The starting design was a 115-residue nanobody modelled against bacterial 6,7-dimethyl-8-ribityllumazine synthase, an enzyme of riboflavin biosynthesis.

Target sequence: MSRFLIVEARFYDHLNDMLVAGARAALTAAGHQVDVITVPGALEIPGAIALADGAGDYDGYVGIGVVIRGETYHFEIVAGESARGIMALTMDGIAIGNGILTVENEQQALVRADPAQKDKGGEAAKAAIALLKLRERFGA

Starting nanobody: QVQLQESGGGLVQAGGSLRLSCAVSGITISDYIMYWYRQAPGKQRELVAIIFKNGYTSYADSAKGRFTISRDNTKNTVYLQMDNLKPEDTAVYYCNADTTRGDYWGQGTQVTVSS

Predicted starting complex, target first:
Amino acid sequence: MSRFLIVEARFYDHLNDMLVAGARAALTAAGHQVDVITVPGALEIPGAIALADGAGDYDGYVGIGVVIRGETYHFEIVAGESARGIMALTMDGIAIGNGILTVENEQQALVRADPAQKDKGGEAAKAAIALLKLRERFGA
Amino acid sequence: QVQLQESGGGLVQAGGSLRLSCAVSGITISDYIMYWYRQAPGKQRELVAIIFKNGYTSYADSAKGRFTISRDNTKNTVYLQMDNLKPEDTAVYYCNADTTRGDYWGQGTQVTVSS
């Protein structure tokens, strides 16, 4: 049994609820405990994970958010830099699953967030579990 | 103090139906996401159904088309209607609440489906 932290950015309450439910279900099925915190935006997710991991209370993490393309380049910065931040942390050995949806419209997000459809929240949680198991296997 | 108590389990023949209830005290169920899980002997606990705060529902593949999650906010109770039951549905069924103060579980109710 391990402790996982879900770090979420909630611009779309309903869609976030779906992603979090899928992630919680996957972690619970694997016998893990789950806490959830909310940050202002997807760009804050990697930093919040880094701060939480430095505190030492959690074994793995799931980042959750929904980023939908708008008129400006802002979408590409948020999508790209949040993913780059998470990647950097995983390369330092932090077990993180990335459940931040980066999509063109709300329908794309709904299909991916719904646990009965693509369940990207659950997939992200399973990725976090897999990384934690690899870390334990390799002695990290 | 938050409490969840499942009831309605029992022995039923394959093809039959059961309705599980989860009576909740200490929180208002419509403010939270409510879940049904199950755990068969020697297996990991698995999600069965979800009802979201806005009333939207979602189901595991094994439950789709046969099970229906619902709630009665005036009785603060969550239900799982299980139809066309199969021996594979034999498990302890758990009610679960996802709250800001913690994760709460009921004691579970046994469902046994005979062939």

Residues are numbered sequentially along each chain, not by an antibody scheme. Every structure and every effect on binding described here came from computation, not experiment.

The nanobody lay along a helical stretch of the target and reached a neighbouring loop. In CDR1, its I33 and Y35 rested on the target's D17 and A21, while framework residues L47, Y37 and W105 covered the target's A25 and T28 further along. In CDR2, F52 spanned helix and loop, I50 touched the loop's P115, and Y56 and S58 hydrogen-bonded to its D114. The binder's K53 formed a salt bridge with the target's D17, although it also lay near the positively charged R10. From CDR3, D98 and D103 both paired with the target's R24.

## Design 1: T99->N

The binder's T99, in CDR3, had no steady contact with the target. Given T99->N, the model expected improved binding. The asparagine made no lasting contact either, and the binder's W105 left the target's T28, so the contacts did not explain the gain. T99->N was carried forward as the running best.

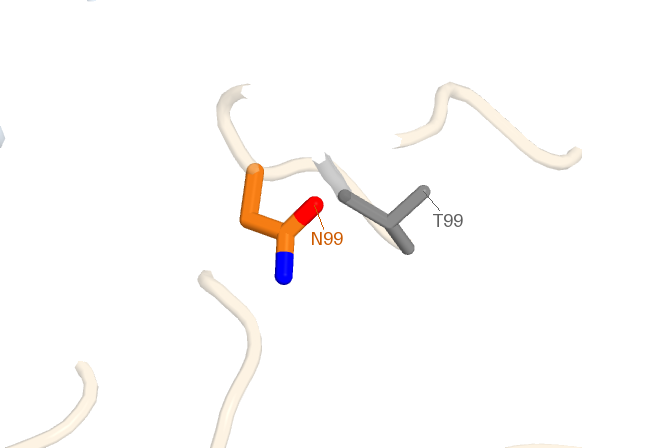
T99->N, with the old binder laid onto the new pose and no target residue close enough to draw; close-ups show old side chains in gray, new ones in orange and target residues in blue. These views use one predicted model apiece and draw its polar contacts as dashes; the text follows the consensus of the predictions, so the two can differ.

## Design 2: Y35->L and S58->P

The binder's Y35 rested on the target's A21, and S58 hydrogen-bonded to the target's D114 and the backbone of A116. Versus the running best, the pair was predicted to bind far worse, and no reliable pose emerged. Proline lacks serine's hydroxyl and constrains the backbone, which made it a plausible culprit, but the substitutions could not be judged separately.

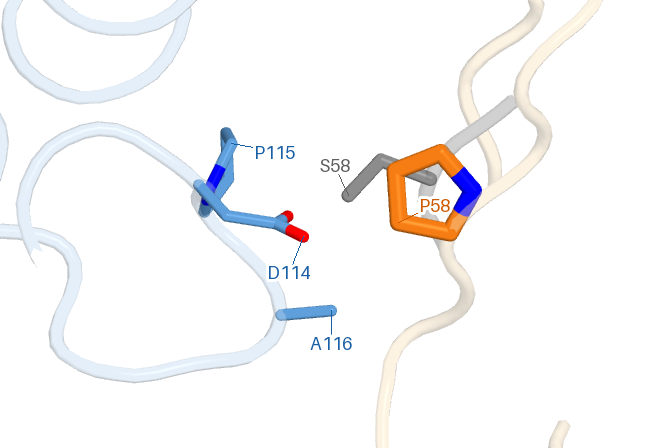
S58->P, shown with the target's D114, P115 and A116.

## Design 3: S58->Q

Here the serine bonded to the target's D114 and A116 was replaced on its own. This variant was predicted to bind much less tightly than the running best, and the model could not place it with confidence. Glutamine can form hydrogen bonds too, but its polar group sits further from the backbone. The site probably needed serine's short reach as well as its polarity.

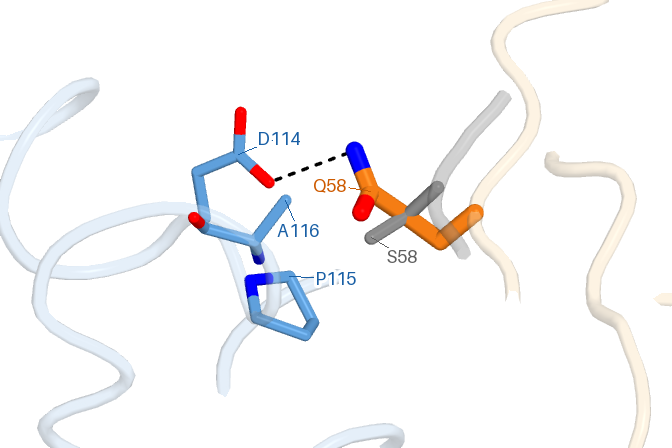
S58->Q beside the target loop residues D114, P115 and A116.

## Design 4: I33->Y and D98->Y

The binder's I33 touched the target's D17, while D98 lay against R24 and formed a salt bridge with it. With both changed to tyrosine, the predicted hold on the target was neither appreciably tighter nor looser, and the running best stood.

Y33 hydrogen-bonded to the target's D17 and also touched V20 and A21, and Y98 lay on R24 and V36. Smaller contacts appeared elsewhere, but the salt bridges from binder positions 53 and 98 were gone. The gains and losses may have cancelled.

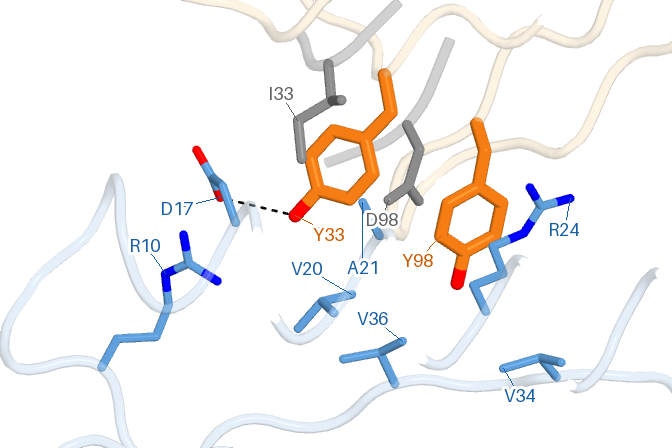
I33->Y and D98->Y among target residues including D17, V20, A21, R24 and V36.

## Design 5: F52->M and S58->Y

The binder's F52 nestled against the target's D17, M18, A21 and P115, and S58 held the loop at D114 and A116. The binder with both substitutions was a far weaker predicted hit than the running best, with no dependable pose. A flexible chain had replaced a flat ring, and a bulky ring had replaced a small serine. Either could have spoiled the fit.

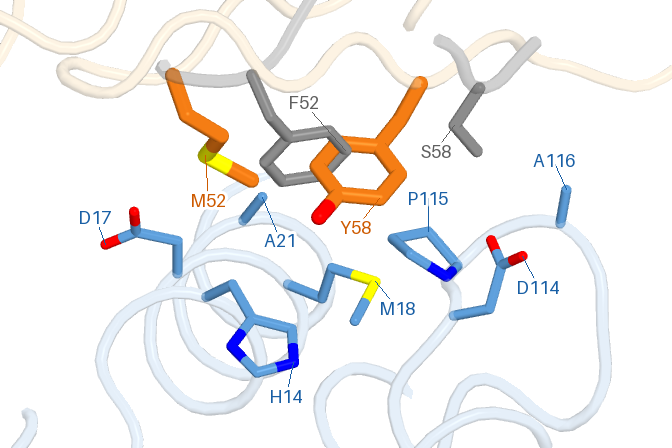
F52->M and S58->Y, with the target's D17, M18, A21 and D114 to A116.

## Design 6: F52->K and Y59->I

The binder's F52 sat between the target's helix and P115, whereas Y59 only grazed the target's A116. Predicted affinity fell steeply from the running best, and the model settled on no convincing arrangement. Burying a lysine against M18, A21 and P115 would probably be costly, though this pairing did not isolate it.

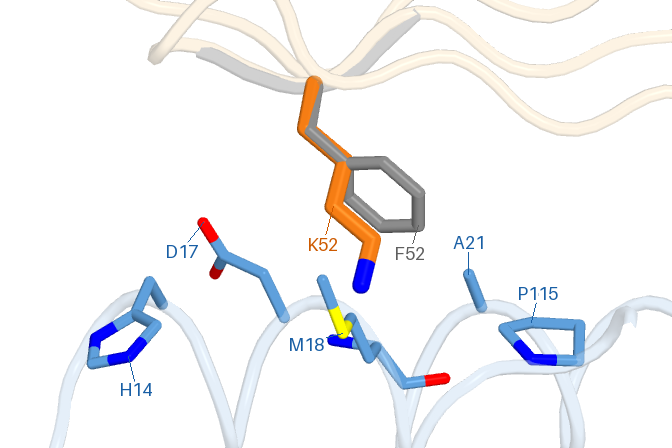
F52->K laid onto the earlier design's pose, near the target's H14, D17, M18, A21 and P115.

## Design 7: Y35->S and I50->K

The binder's Y35 and I50 covered the target's A21 and P115, respectively. Given these two substitutions, the model expected greatly diminished binding and offered no trustworthy pose. Serine may have left a gap, or lysine may have brought an unpartnered charge to a nonpolar surface.

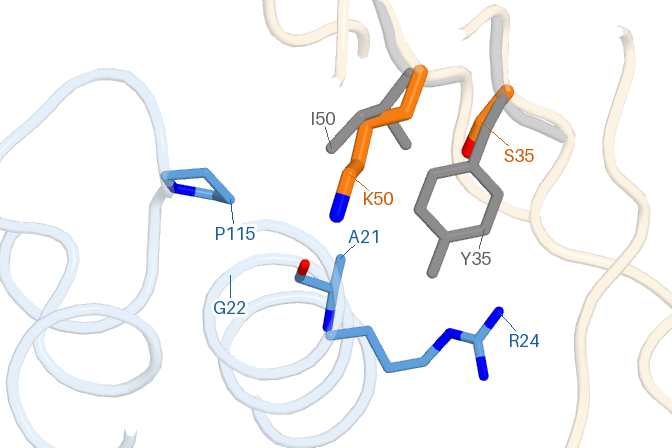
I50->K and Y35->S laid onto the earlier design's pose, with the target's A21, G22, R24 and P115.

## Design 8: Y56->F

The binder's Y56 lay against the target's M18 and D114 and hydrogen-bonded to the latter. Versus the running best, Y56->F was predicted to bind worse. The ring still touched both residues, but the hydrogen bond was gone. Because phenylalanine is tyrosine without its hydroxyl, this was unusually clean evidence that the bond contributed.

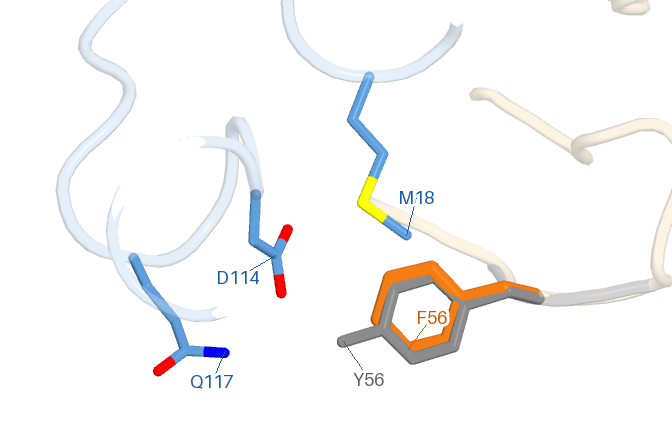
Y56->F, shown with the target's M18, D114 and Q117.

## Design 9: F52->Y

This substitution added a hydroxyl to the binder ring that touched the target's D17, M18, A21 and P115. The variant was predicted to bind much less tightly than the running best, and its position on the target was uncertain. The largely nonpolar site may have offered little room, or no partner, for that hydroxyl.

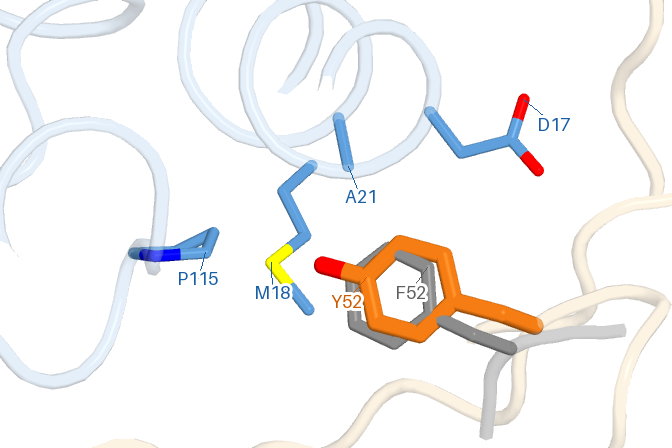
F52->Y near the target's D17, M18, A21 and P115.

## Design 10: Y35->M

The binder's Y35, resting on the target's A21, was now changed alone. The modelled hold on the target stayed about the same, so the substitution was not kept. Methionine only brushed A21, and the pose shifted: the binder's L47 moved from the target's A25 to P115 and A116, and F52 lost D17. An aromatic ring at position 35 was apparently dispensable.

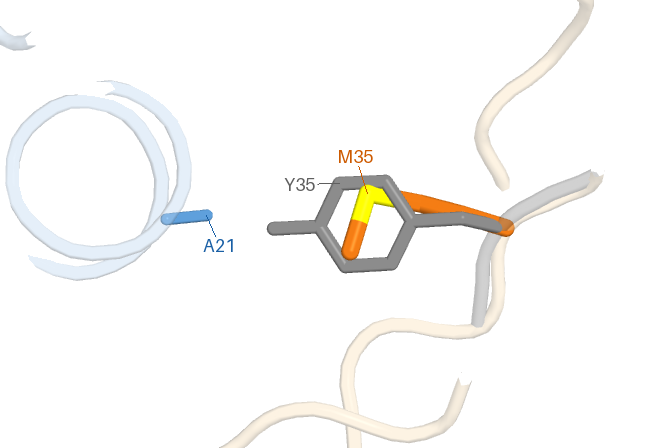
Y35->M and the target's A21, with the old binder laid onto the new pose.

## Design 11: S58->R

The binder's S58, hydrogen-bonded to the target's D114 and A116, became a long, positively charged residue. This binder was a much weaker predicted hit than the running best and had no reliable pose. Arginine could in principle pair with D114, but like glutamine it was probably too long for the space beside the loop.

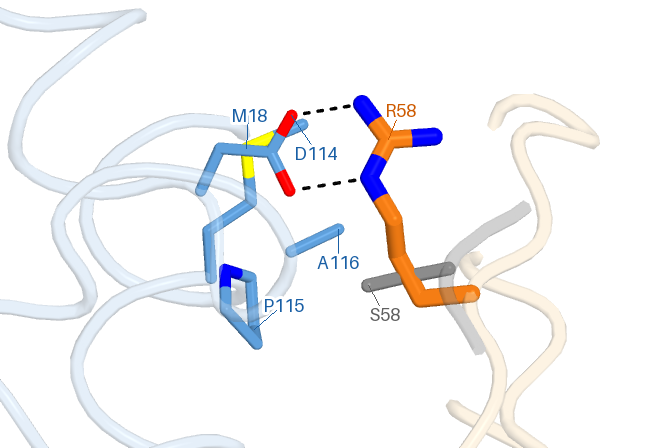
S58->R, with the target's M18, D114, P115 and A116.

## Design 12: F52->T

A small, branched residue replaced the binder ring that spanned the target's D17, M18, A21 and P115. Predicted affinity was diminished versus the running best. Of those partners, threonine kept only M18. The pose shifted, bringing the binder's I33 onto M18 and L47 onto the target loop, but this apparently did not make up for the missing ring.

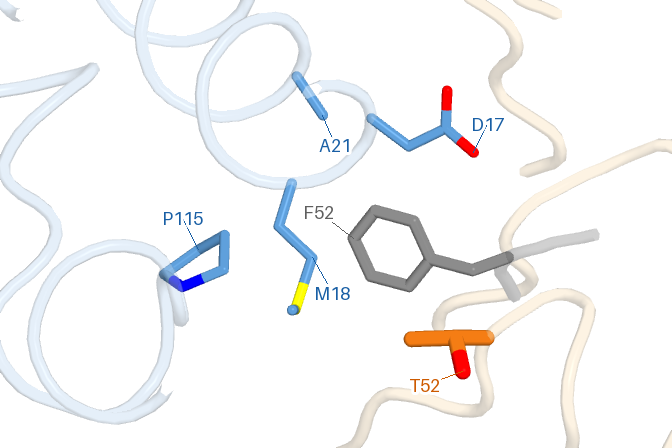
F52->T, shown with the target's D17, M18, A21 and P115.

## Design 13: D98->Y

The binder's D98, salt-bridged to the target's R24, was this time replaced without changing I33. Given D98->Y, the model expected improved binding, and it joined T99->N in the running best.

The tyrosine gave up the salt bridge but lay across the target's V20, R24 and V36. Covering those valines and the arginine's long side chain was probably worth more than the charge pair, especially as the binder's D103 still paired with R24. The comparison also suggested that I33->Y had offset this benefit in design 4.

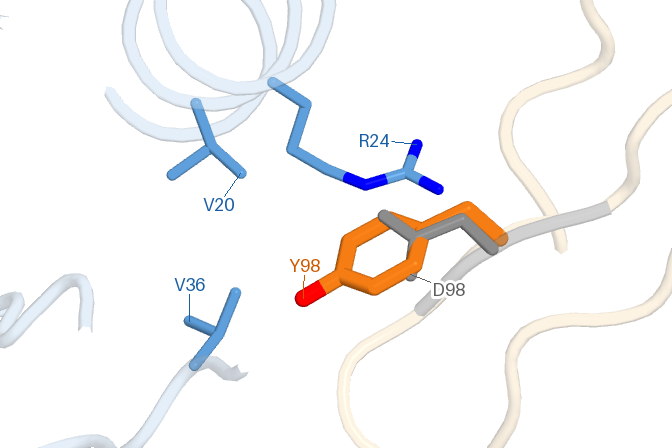
D98->Y against the target's V20, R24 and V36.

## Design 14: F52->L

In the new running best, the binder's F52 still touched the target's D17, M18, A21 and P115. Against that design, F52->L was predicted to bind far worse. Leucine kept D17 and M18 but missed A21 and P115. The binder's S58 also lost its hydrogen bond to the target's D114, and K53 its salt bridge to D13. Hydrophobicity alone seemed insufficient, and the ring's shape may have helped to position its neighbours.

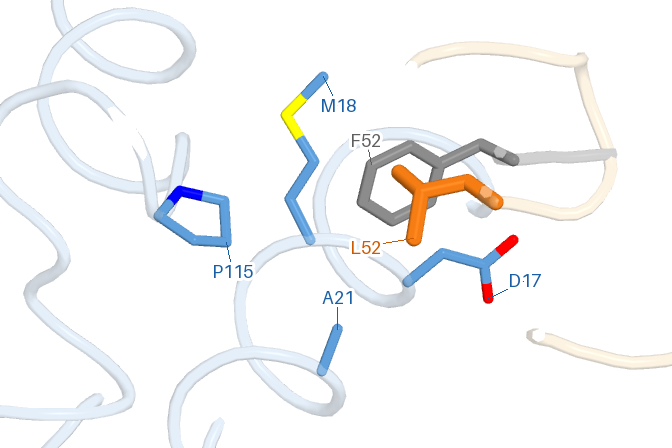
F52->L among the target's D17, M18, A21 and P115.

## Design 15: F52->Y with Y98 present

Tyrosine again replaced the binder phenylalanine lying between the target's helix and P115. The variant was predicted to bind less tightly than the running best, though the drop was smaller than in design 9. Y52 kept the helix contacts but lost P115, the binder's Y56 no longer lay against D114, and S58 lost its bond to the A116 backbone. The extra hydroxyl probably disturbed the fit against the target loop.

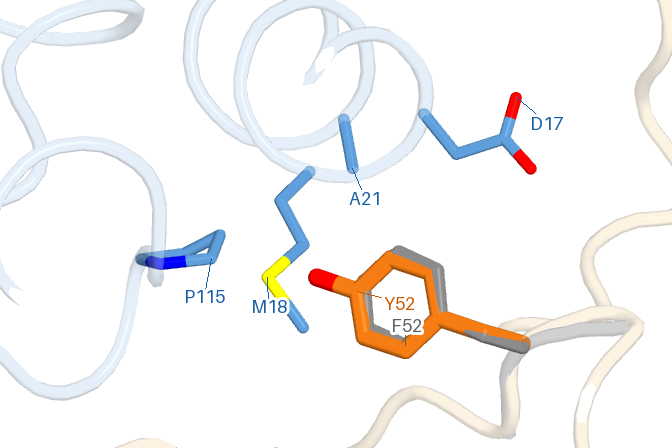
F52->Y in the Y98 background, with the target's D17, M18, A21 and P115.

## Design 16: Y35->Q and Y59->I

The binder's Y35 rested on the target's A21 and by now also hydrogen-bonded to R24, while Y59 only grazed A116. With both substitutions, the predicted hold on the target became much tighter, and both were kept.

Q35 made only light contact with A21 and R24, and I59 still just brushed A116. Elsewhere, the binder's Q44 reached the target's G31, and Y56 gained a hydrogen bond to Q117. Removing bulk may have let the binder settle more closely, but the contacts explained little of so large a gain. Neither substitution was tried alone, so neither could be given the credit.

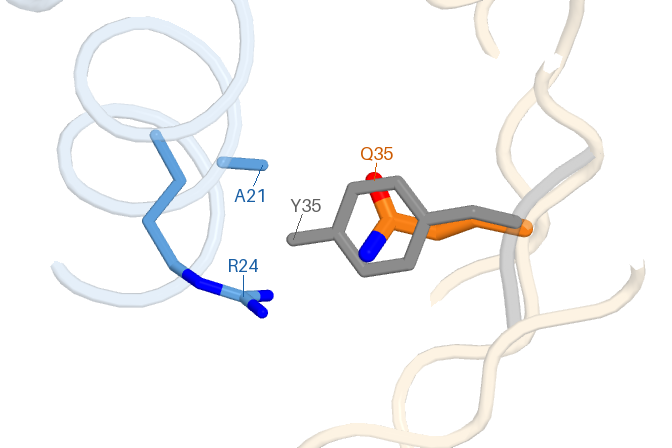
Y35->Q beside the target's A21 and R24.

## The resulting design

The best design overall was design 16, carrying Y35->Q, Y59->I, D98->Y and T99->N. It was predicted to bind far better than the start, with a confidently modelled interface.

Final nanobody: QVQLQESGGGLVQAGGSLRLSCAVSGITISDYIMQWYRQAPGKQRELVAIIFKNGYTSIADSAKGRFTISRDNTKNTVYLQMDNLKPEDTAVYYCNAYNTRGDYWGQGTQVTVSS

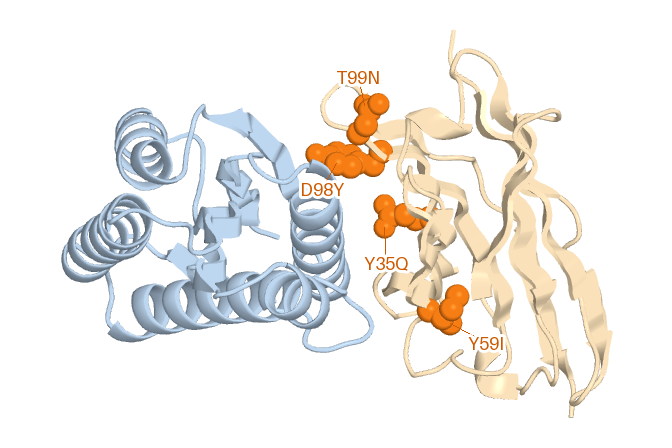
The whole final complex, with the target in pale blue, the binder in pale orange and the side chains that differ from the start as orange spheres.

## What the target wants from a binder

The predictions favored a closely fitting CDR2 across the target's helix and loop. Binder position 52 needed phenylalanine over the target's D17, M18 and A21, since smaller, aliphatic and hydroxyl-bearing replacements all fared worse. Position 58 favored a small serine bonded to D114 and the A116 backbone, and position 56 a tyrosine whose hydroxyl reached D114 and Q117.

At binder position 98, the predictions preferred an aromatic side chain over the target's V20 and R24 to a second acid alongside D103. They also favored asparagine at 99, for unclear reasons, and glutamine at 35 together with isoleucine at 59. The binder's K53 salt bridges to D13 and D17 and its framework contacts from A25 to G31 completed the interface, but were never varied directly.

The changes to avoid were longer side chains at 58, loss of the hydroxyl at 56 and any of the tested departures from phenylalanine at 52. Tyrosine at 33, proline at 58 and lysine at 50 or 52 also looked unfavorable, although each was seen only alongside another substitution.